Nanobody substitutions against a Fis family transcriptional regulator

The target is a Fis family transcriptional regulator from Burkholderiaceae, possibly a single domain of it.

Target sequence: MNLQLAGAWLEREHVGFSDIQRFATQCRDGARSAGRESAALVLLGGRAAAFSERYEGVAVSTDVVDEFLADLRKETQVLLDASKSGDDSFLSALNAFATRIAPDLV

Starting nanobody, numbered sequentially along the chain: EVQLVESGGGQVETGGSLRLSCQASGSISSNIIMAWFRQRPGKEREFVATIVASKGTTTYGSSVKGRFTISRDNAKSTVYLQMNSLKPEDTAVYYCYALQDDRESWGQGTQVTVSS

The two are predicted to dock like this:
């Protein structure tokens, strides 16, 4: 799993709540060999894992899941675009993302 | 389980075109992700292009964007890589890749050689 494949994974049809933990696992595993993309995959995976754990054993509406997936797709694309723009842009995007999601990773 | 077989590699001059094919077989989901990677001489394997089968969404590596096109024939479970404006630095073994049910599958690779 690299950042491009993470984006592709999220664009599949019928991605739902049960798939979010699978995404987290794929990102975590891919981060071990992703080089400069490793931090992005750790953060994306961590956010997905935190969401999955927060709603484990709880009825969650499709609207909540769909909003989360839409946000995750947007953040993945922001990281991809920043990665293409250079290391300074990528570092800035990583730090911005980490700052936004830090409260959710507990 | 998914098996992948590439074809269409060969030798071509700079500025030329080639079309690679990857036939997927086995238990194929409509949500399969298919991709092309390449390994240039002395380099690590690198991402080229990907397609999500269900939506047709495509993404490209920066070095090939605008020159290469990934496409899929849903009826035949076949993915293509159209390579135009080929350069010597595109010389590599091109690998087909699939991700389905959290399993990665790789083809054996096909050699593309771009001469001056």
């Amino acid at each position: 799993m690299n950042l491009q494949l993470a984006g592709a994974w999220l664009e599949r049809e019928h991605v739902g709540f049960s798939d979010i933990q699978r995404f987290a696992t794929q990102c975590r595993d891919g981060a071990r060999s992703a080089g400069r993309e490793s931090a992005a995959l750790v953060l994306l995976g961590g956010r997905a894992a935190a969401f999955s754990e927060r709603y484990e054993g709880v009825a969650v509406s499709t609207d909540v899941v769909d909003e989360f997936l839409a946000d995750l797709r947007k953040e993945t694309q922001v990281l991809l675009d920043a990665s293409k723009s250079g290391d300074d842009s990528f570092l800035s995007a990583l730090n911005a993302f980490a700052t936004r999601i830090a409260p959710d990773l507990v | 389980e998914v098996q992948l077989v590439e074809s269409g590699g060969g030798q071509v001059e700079t500025g030329g075109s080639l079309r690679l094919s990857c036939q997927a077989s086995g238990s194929i989901s409509s949500n399969i992700i298919m991709a092309w990677f390449r390994q240039r001489p002395g380099k690590e394997r690198e991402f080229v292009a990907t397609i999500v089968a269900s939506k047709g969404t495509t993404t490209y590596g920066s070095s090939v964007k605008g020159r290469f096109t990934i496409s899929r024939d849903n009826a035949k479970s076949t993915v293509y890589l159209q390579m135009n404006s080929l350069k010597p630095e595109d010389t590599a073994v091109y690998y087909c890749y699939a991700l389905q049910d959290d399993r990665e599958s790789w083809g054996q690779g096909t050699q593309v050689t771009v001469s001056s």

All structures and binding outcomes here are predicted by computer, and none is measured.

1. In the binder's CDR3, L99 grazes target M1, W9 and Q26, and E104 grazes M1. What happens with L99W and E104L? Prediction: The pair is predicted to be severely damaging, and the starting design remains the running best. The model cannot place the binder reliably. Tryptophan may be too bulky here, or the glutamate may be missed.

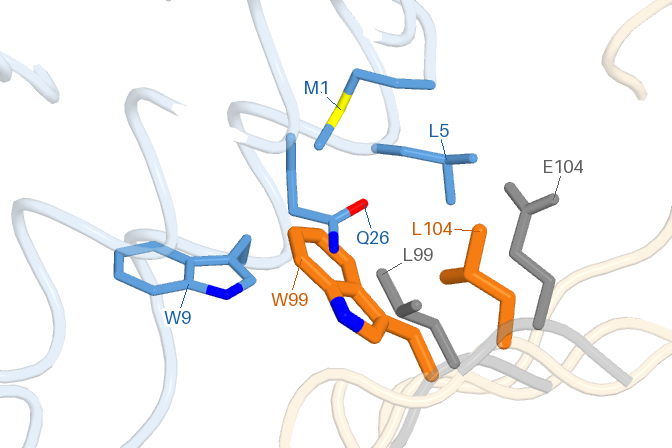
L99W and E104L near target M1, L5, W9 and Q26, with old side chains gray, new ones orange and target residues blue. Throughout, dashed lines are the polar contacts of just the one model drawn; the text counts only contacts that most of the models share.

2. Binder S54 in CDR2 rests against target E13, and Y97 in CDR3 against target L5. How does a candidate with S54D and Y97F fare? Prediction: It is less likely to bind, by the model, and has no dependable docked structure. Aspartate may be repelled by E13, though the lost tyrosine hydroxyl could also matter.

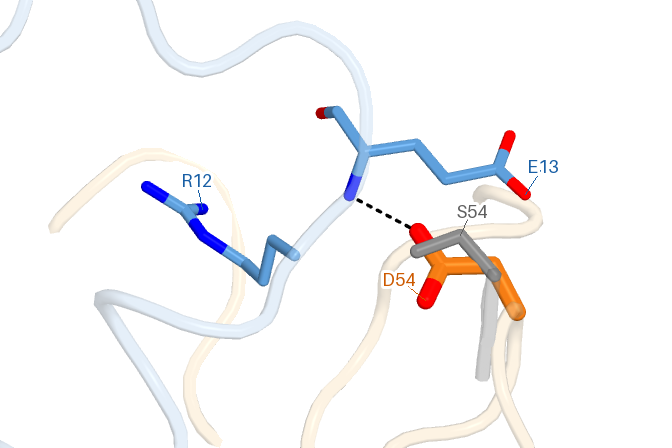
S54D beside target R12 and E13.

3. Binder V52 in CDR2 lies against target A8, E11 and R12. What does the slightly larger side chain of V52I do? Prediction: The substitution is predicted to be deleterious and is dropped. Isoleucine meets the same residues, so the contacts leave the decline unexplained.

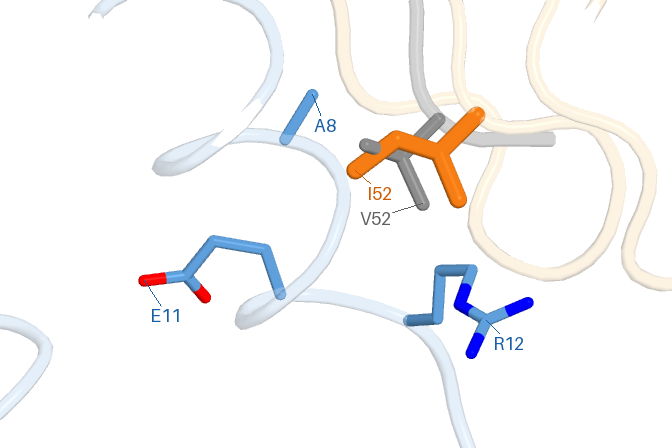
V52I with target A8, E11 and R12.

4. Besides V52 on that patch and Y97 on target L5, the binder has Q100 and R103 in CDR3, neither with a lasting contact. What if V52I comes with Y97V, Q100E and R103S? Prediction: The combination is predicted to be advantageous and becomes the running best. Binder I52 keeps the same partners, V97 leaves L5, E100 makes a backbone hydrogen bond with target Q26, and S103 brushes Q26. Binder N31 gains a backbone hydrogen bond with target R12, while binder F37 and L99 settle against target N2 and W9, respectively. CDR3 may sit better, but no single substitution can be credited.

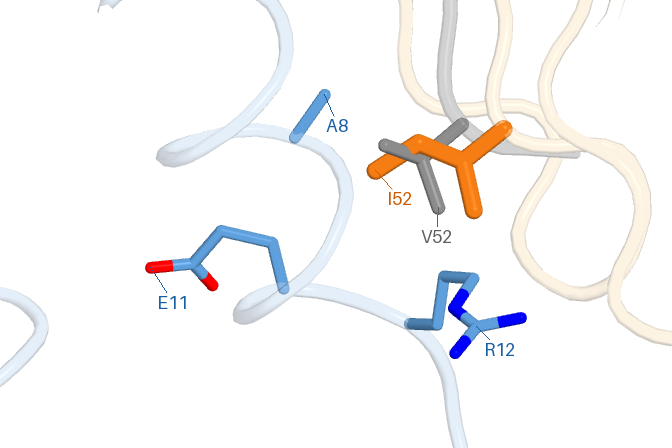
V52I, one of this candidate's substitutions, with target A8, E11 and R12.

5. In CDR1, binder N31 hydrogen-bonds with target R12, and I33 contacts target A8, W9 and R12. Binder V97 has no stable partner, while D101 pairs with target R12, bonds to Q26 and sits near D19. What follows from N31D, I33F, V97T and D101S? Prediction: The set is predicted to be strongly deleterious and is discarded. No reliable complex emerges. Crowding by phenylalanine and loss of the R12 salt bridge are both plausible causes.

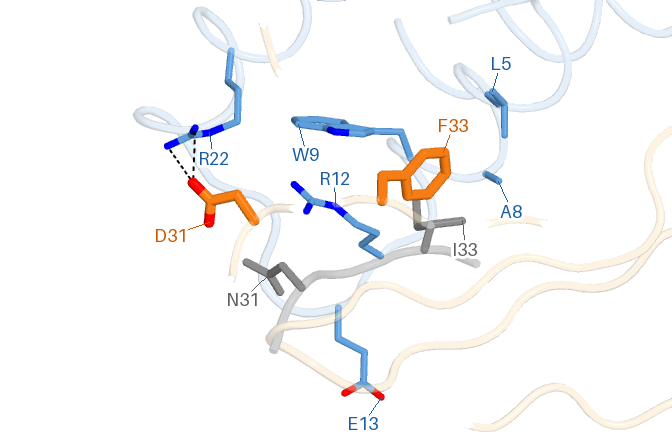
I33F and N31D with target L5, A8, W9, R12, E13 and R22.

6. Binder T50 in CDR2 only skims target L5, and binder E104 now hydrogen-bonds to the backbone of target M1. What is the effect of T50A and E104K? Prediction: This candidate is less likely to bind, by the model, so the running best stands. A50 still skims L5, but K104 loses the hydrogen bond, and binder K55 loses a salt bridge with target E11. Lysine cannot accept a hydrogen bond as glutamate does, which may explain the cost.

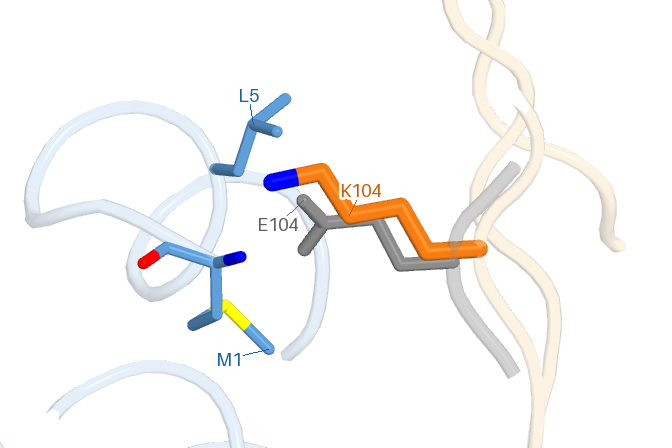
E104K near target M1 and L5.

7. Binder I52 covers target A8, E11 and R12. What does restoring valine with I52V do? Prediction: The reversal is predicted to be damaging, and I52 stays. Valine keeps A8 and R12 but no longer reaches E11. Since isoleucine was a setback in the starting design, its value apparently depends on the accompanying CDR3 substitutions.

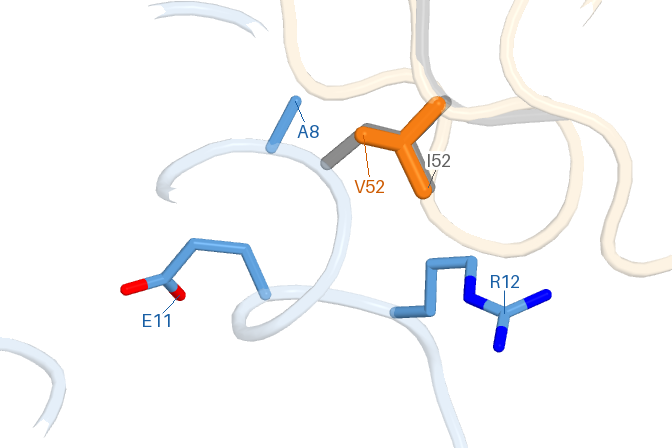
I52V facing target A8, E11 and R12.

8. Binder D101 has a salt bridge with target R12 and a backbone hydrogen bond with Q26, and lies close to the similarly charged target D19. How does D101E compare? Prediction: It is predicted to be beneficial and gives a new running best. Glutamate keeps the salt bridge, also lies against R12, and is no longer close to D19. The longer side chain probably eases repulsion, outweighing the loss of backbone hydrogen bonds from binder 100 and 101 to target Q26 and from binder N31 to target R12.

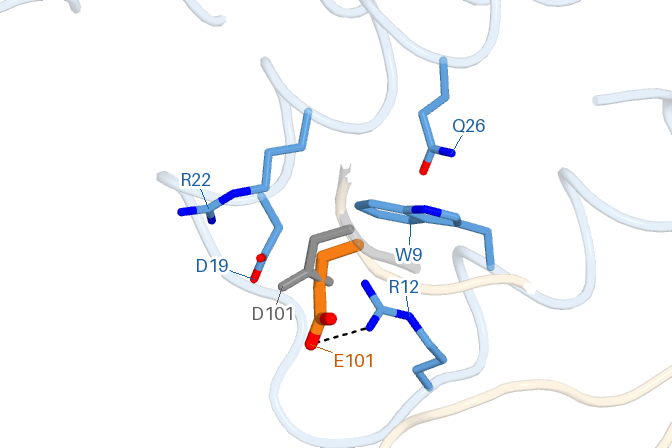
D101E among target W9, R12, D19, R22 and Q26.

9. Binder T50 skims target L5, S54 contacts target E13, D102 forms a salt bridge with target R22, and E104 bonds to target M1. What comes of T50M, S54Y, D102S and E104F? Prediction: The candidate is far less likely to bind, by the model, and is set aside. Its position on the target is uncertain. It adds bulk and removes acidic partners together, so the cause cannot be isolated.

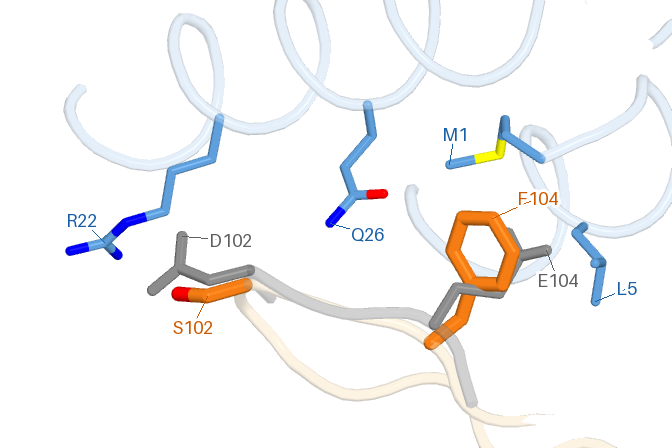
E104F and D102S near target M1, L5, R22 and Q26.

10. Binder N31 contacts target R12 and E13, I52 contacts E11 and R12, S54 contacts E13, and E101 pairs with R12. What about N31H, I52R, S54N and E101I? Prediction: Together they are predicted to be neutral, leaving the running best unchanged. H31 makes a backbone hydrogen bond with target R12, and N54 only brushes E13. R52 bonds to the backbone of target A8 and pairs with E11, while binder K55 shifts its salt bridge from E11 to E13. I101 lies against target W9, R12 and D19, with a backbone hydrogen bond to W9. Gains and losses may cancel, and an acid at 101 seems dispensable in this setting.

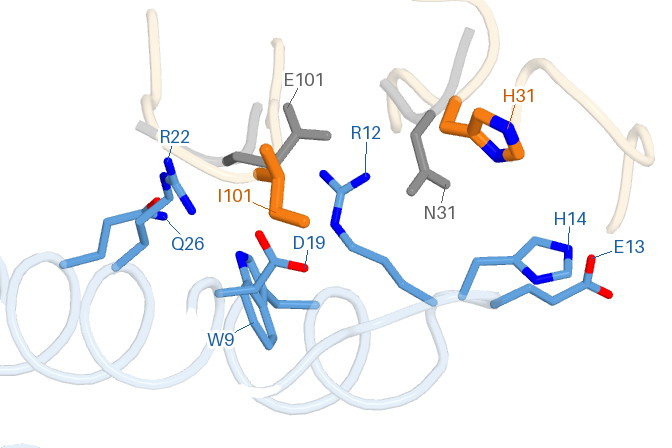
E101I and N31H with target W9, R12, E13, H14, D19, R22 and Q26.

11. Binder L99 nestles against target M1, L5 and W9. What happens with the smaller, more polar L99T? Prediction: Threonine is predicted to be deleterious, so leucine is kept. T99 only grazes target L5, W9 and Q26. Binder E100 and E101 gain backbone hydrogen bonds with Q26, but these apparently cannot replace leucine's fit on the hydrophobic patch.

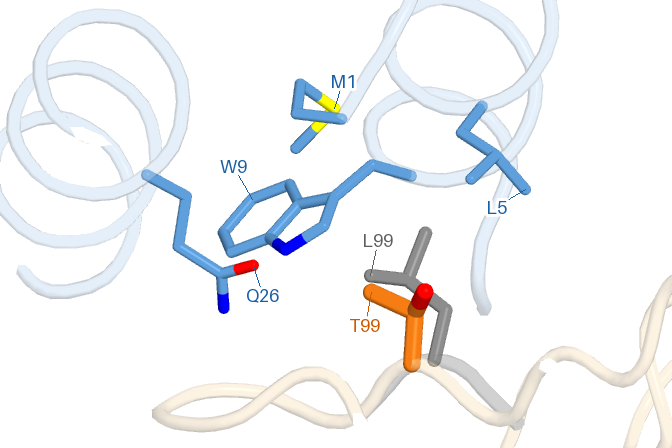
L99T with target M1, L5, W9 and Q26.

12. Binder D102 forms a salt bridge with target R22. What does removing its charge with D102N do? Prediction: The substitution is predicted to be tolerated, with no clear gain, and is not carried forward. Asparagine makes only glancing contact with target R22 and Q26, which suggests the salt bridge contributes little.

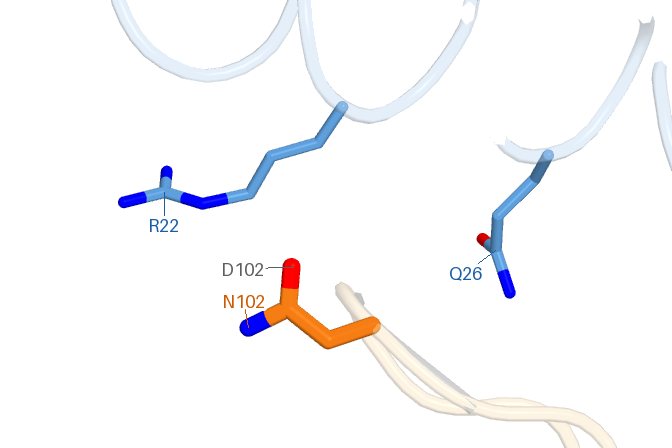
D102N beside target R22 and Q26.

13. Binder E100 brushes target W9 and Q26, while E101 pairs with target R12. How do E100Q and E101D, both starting residues, fare now? Prediction: The pair is predicted to be damaging and is not kept. Both residues make backbone hydrogen bonds with target Q26, and D101 pairs with R12 and R22, but it is again near D19. Binder L99 loses target L5, and binder D102 loses its R22 bridge. Renewed repulsion and looser hydrophobic contact probably outweigh the added bonds.

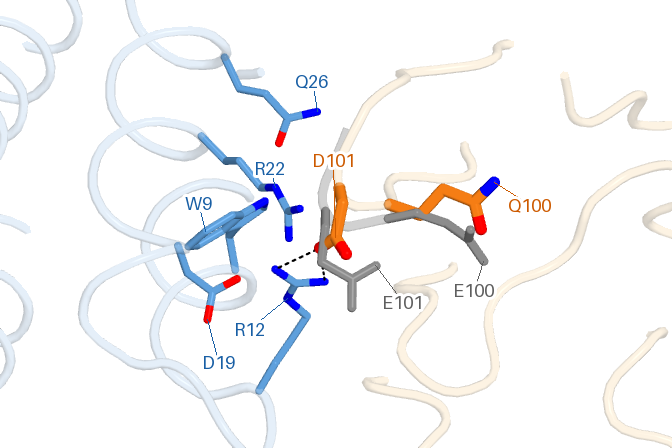
E101D and E100Q among target W9, R12, D19, R22 and Q26.

14. Binder A35 in CDR1 skims target L5, I52 contacts target E11 and R12, E101 pairs with R12, and S103 brushes target Q26. What results from A35M, I52V, E101Q and S103L? Prediction: Binding is much less likely, by the model, and the running best holds. No trustworthy arrangement is found. I52V was already costly alone, and larger side chains at 35 and 103 may add crowding.

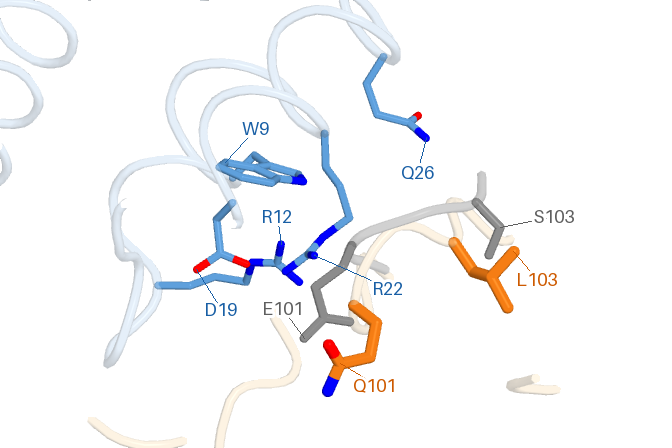
E101Q and S103L with target W9, R12, D19, R22 and Q26.

15. Binder I33 contacts target A8 and R12, A35 skims L5, S54 contacts E13, and L99 covers M1, L5 and W9. What do I33P, A35G, S54N and L99P do together? Prediction: They are predicted to be highly deleterious and are dropped. The model settles on no clear complex. Proline restricts the backbone and glycine loosens it, so the binding loops may lose their shape.

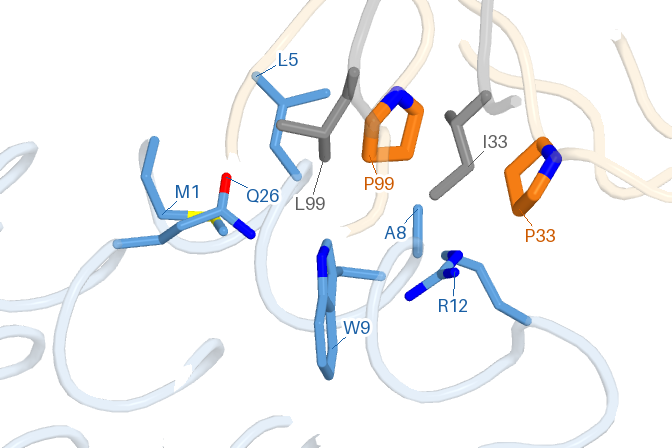
L99P and I33P near target M1, L5, A8, W9, R12 and Q26.

16. Binder I33 lies against target A8 and R12, and E101 has its salt bridge with R12. What follows from I33V and the charge reversal E101K? Prediction: The pair is predicted to be advantageous and becomes the running best. V33 keeps the same partners. K101 forms a salt bridge with target D19, lies against W9, and hydrogen-bonds with W9 and the H14 backbone. Binder V97 now meets target L5, and binder L99 gains a backbone hydrogen bond with R12 but leaves M1. Binder D102 loses its bridge to target R22. Pairing with D19 plausibly helps, though neither substitution is tested alone.

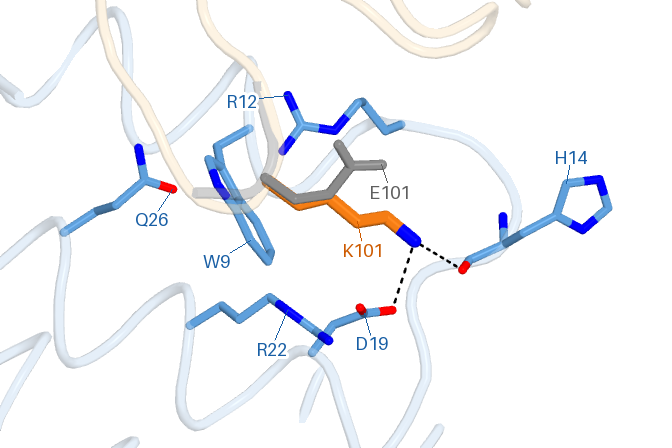
E101K among target W9, R12, H14, D19, R22 and Q26.

17. Binder V33 contacts target A8 and R12, T57 in CDR2 has no regular partner, E100 brushes target W9, R12 and Q26, and K101 engages W9, H14 and D19. How do V33I, T57A, E100L and K101D compare? Prediction: The candidate is less likely to bind, by the model, and is not adopted. Contacts at 33 and 57 are unchanged, and L100 makes backbone hydrogen bonds with target R12 and Q26. D101 pairs with R12 but gives up lysine's contacts, a likely cost, and binder V97 loses target L5.

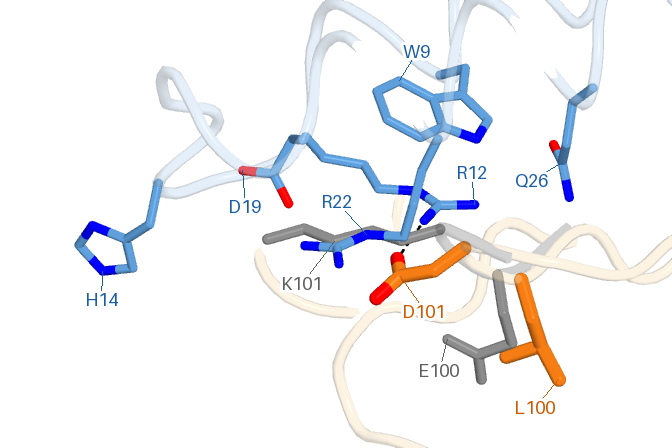
K101D and E100L with target W9, R12, H14, D19, R22 and Q26.

The overall best is candidate 16, which carries I33V, V52I, Y97V, Q100E, D101K and R103S relative to the start. By the model, it is far more likely to bind than the starting nanobody, and its interface is predicted with confidence.

Final sequence: EVQLVESGGGQVETGGSLRLSCQASGSISSNIVMAWFRQRPGKEREFVATIIASKGTTTYGSSVKGRFTISRDNAKSTVYLQMNSLKPEDTAVYYCVALEKDSESWGQGTQVTVSS

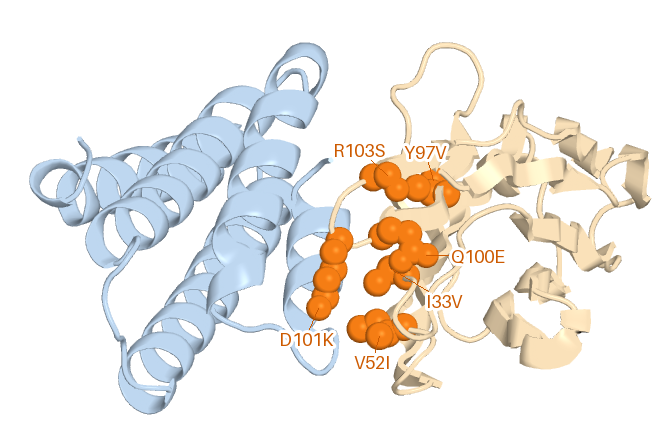
The whole final complex, with the target pale blue, the binder pale orange and side chains that differ from the start as orange spheres.

Against this target, the predictions favor hydrophobic contact along the helix bearing Q4, L5, A8 and W9. Binder framework residues F37 and F47 meet its near end, V97 contacts L5, and L99 covers L5 and W9. Leucine suits 99 better than threonine, and candidates with tryptophan or proline there fare very poorly. Compact aliphatic residues suit binder 33 and 52, which flank target R12, although isoleucine at 52 is favored only with the altered CDR3.

Around that core, the predictions favor matched polar partners. Binder N31 bonds to the backbone of target E13, S54 rests against E13, K55 pairs with target E11, S103 bonds to target Q26, and E104 bonds to the backbone of target M1. At binder 101, the best design has a long, positive side chain that reaches target W9, H14 and D19. The salt bridge from binder 102 to target R22 appears optional.

The predictions argue against a short acid at 101 beside target D19. More tentatively, because these substitutions come in groups, they discourage replacing binder E104, putting an acid at 54 beside target E13, and placing aromatic bulk or proline at 33 or 99.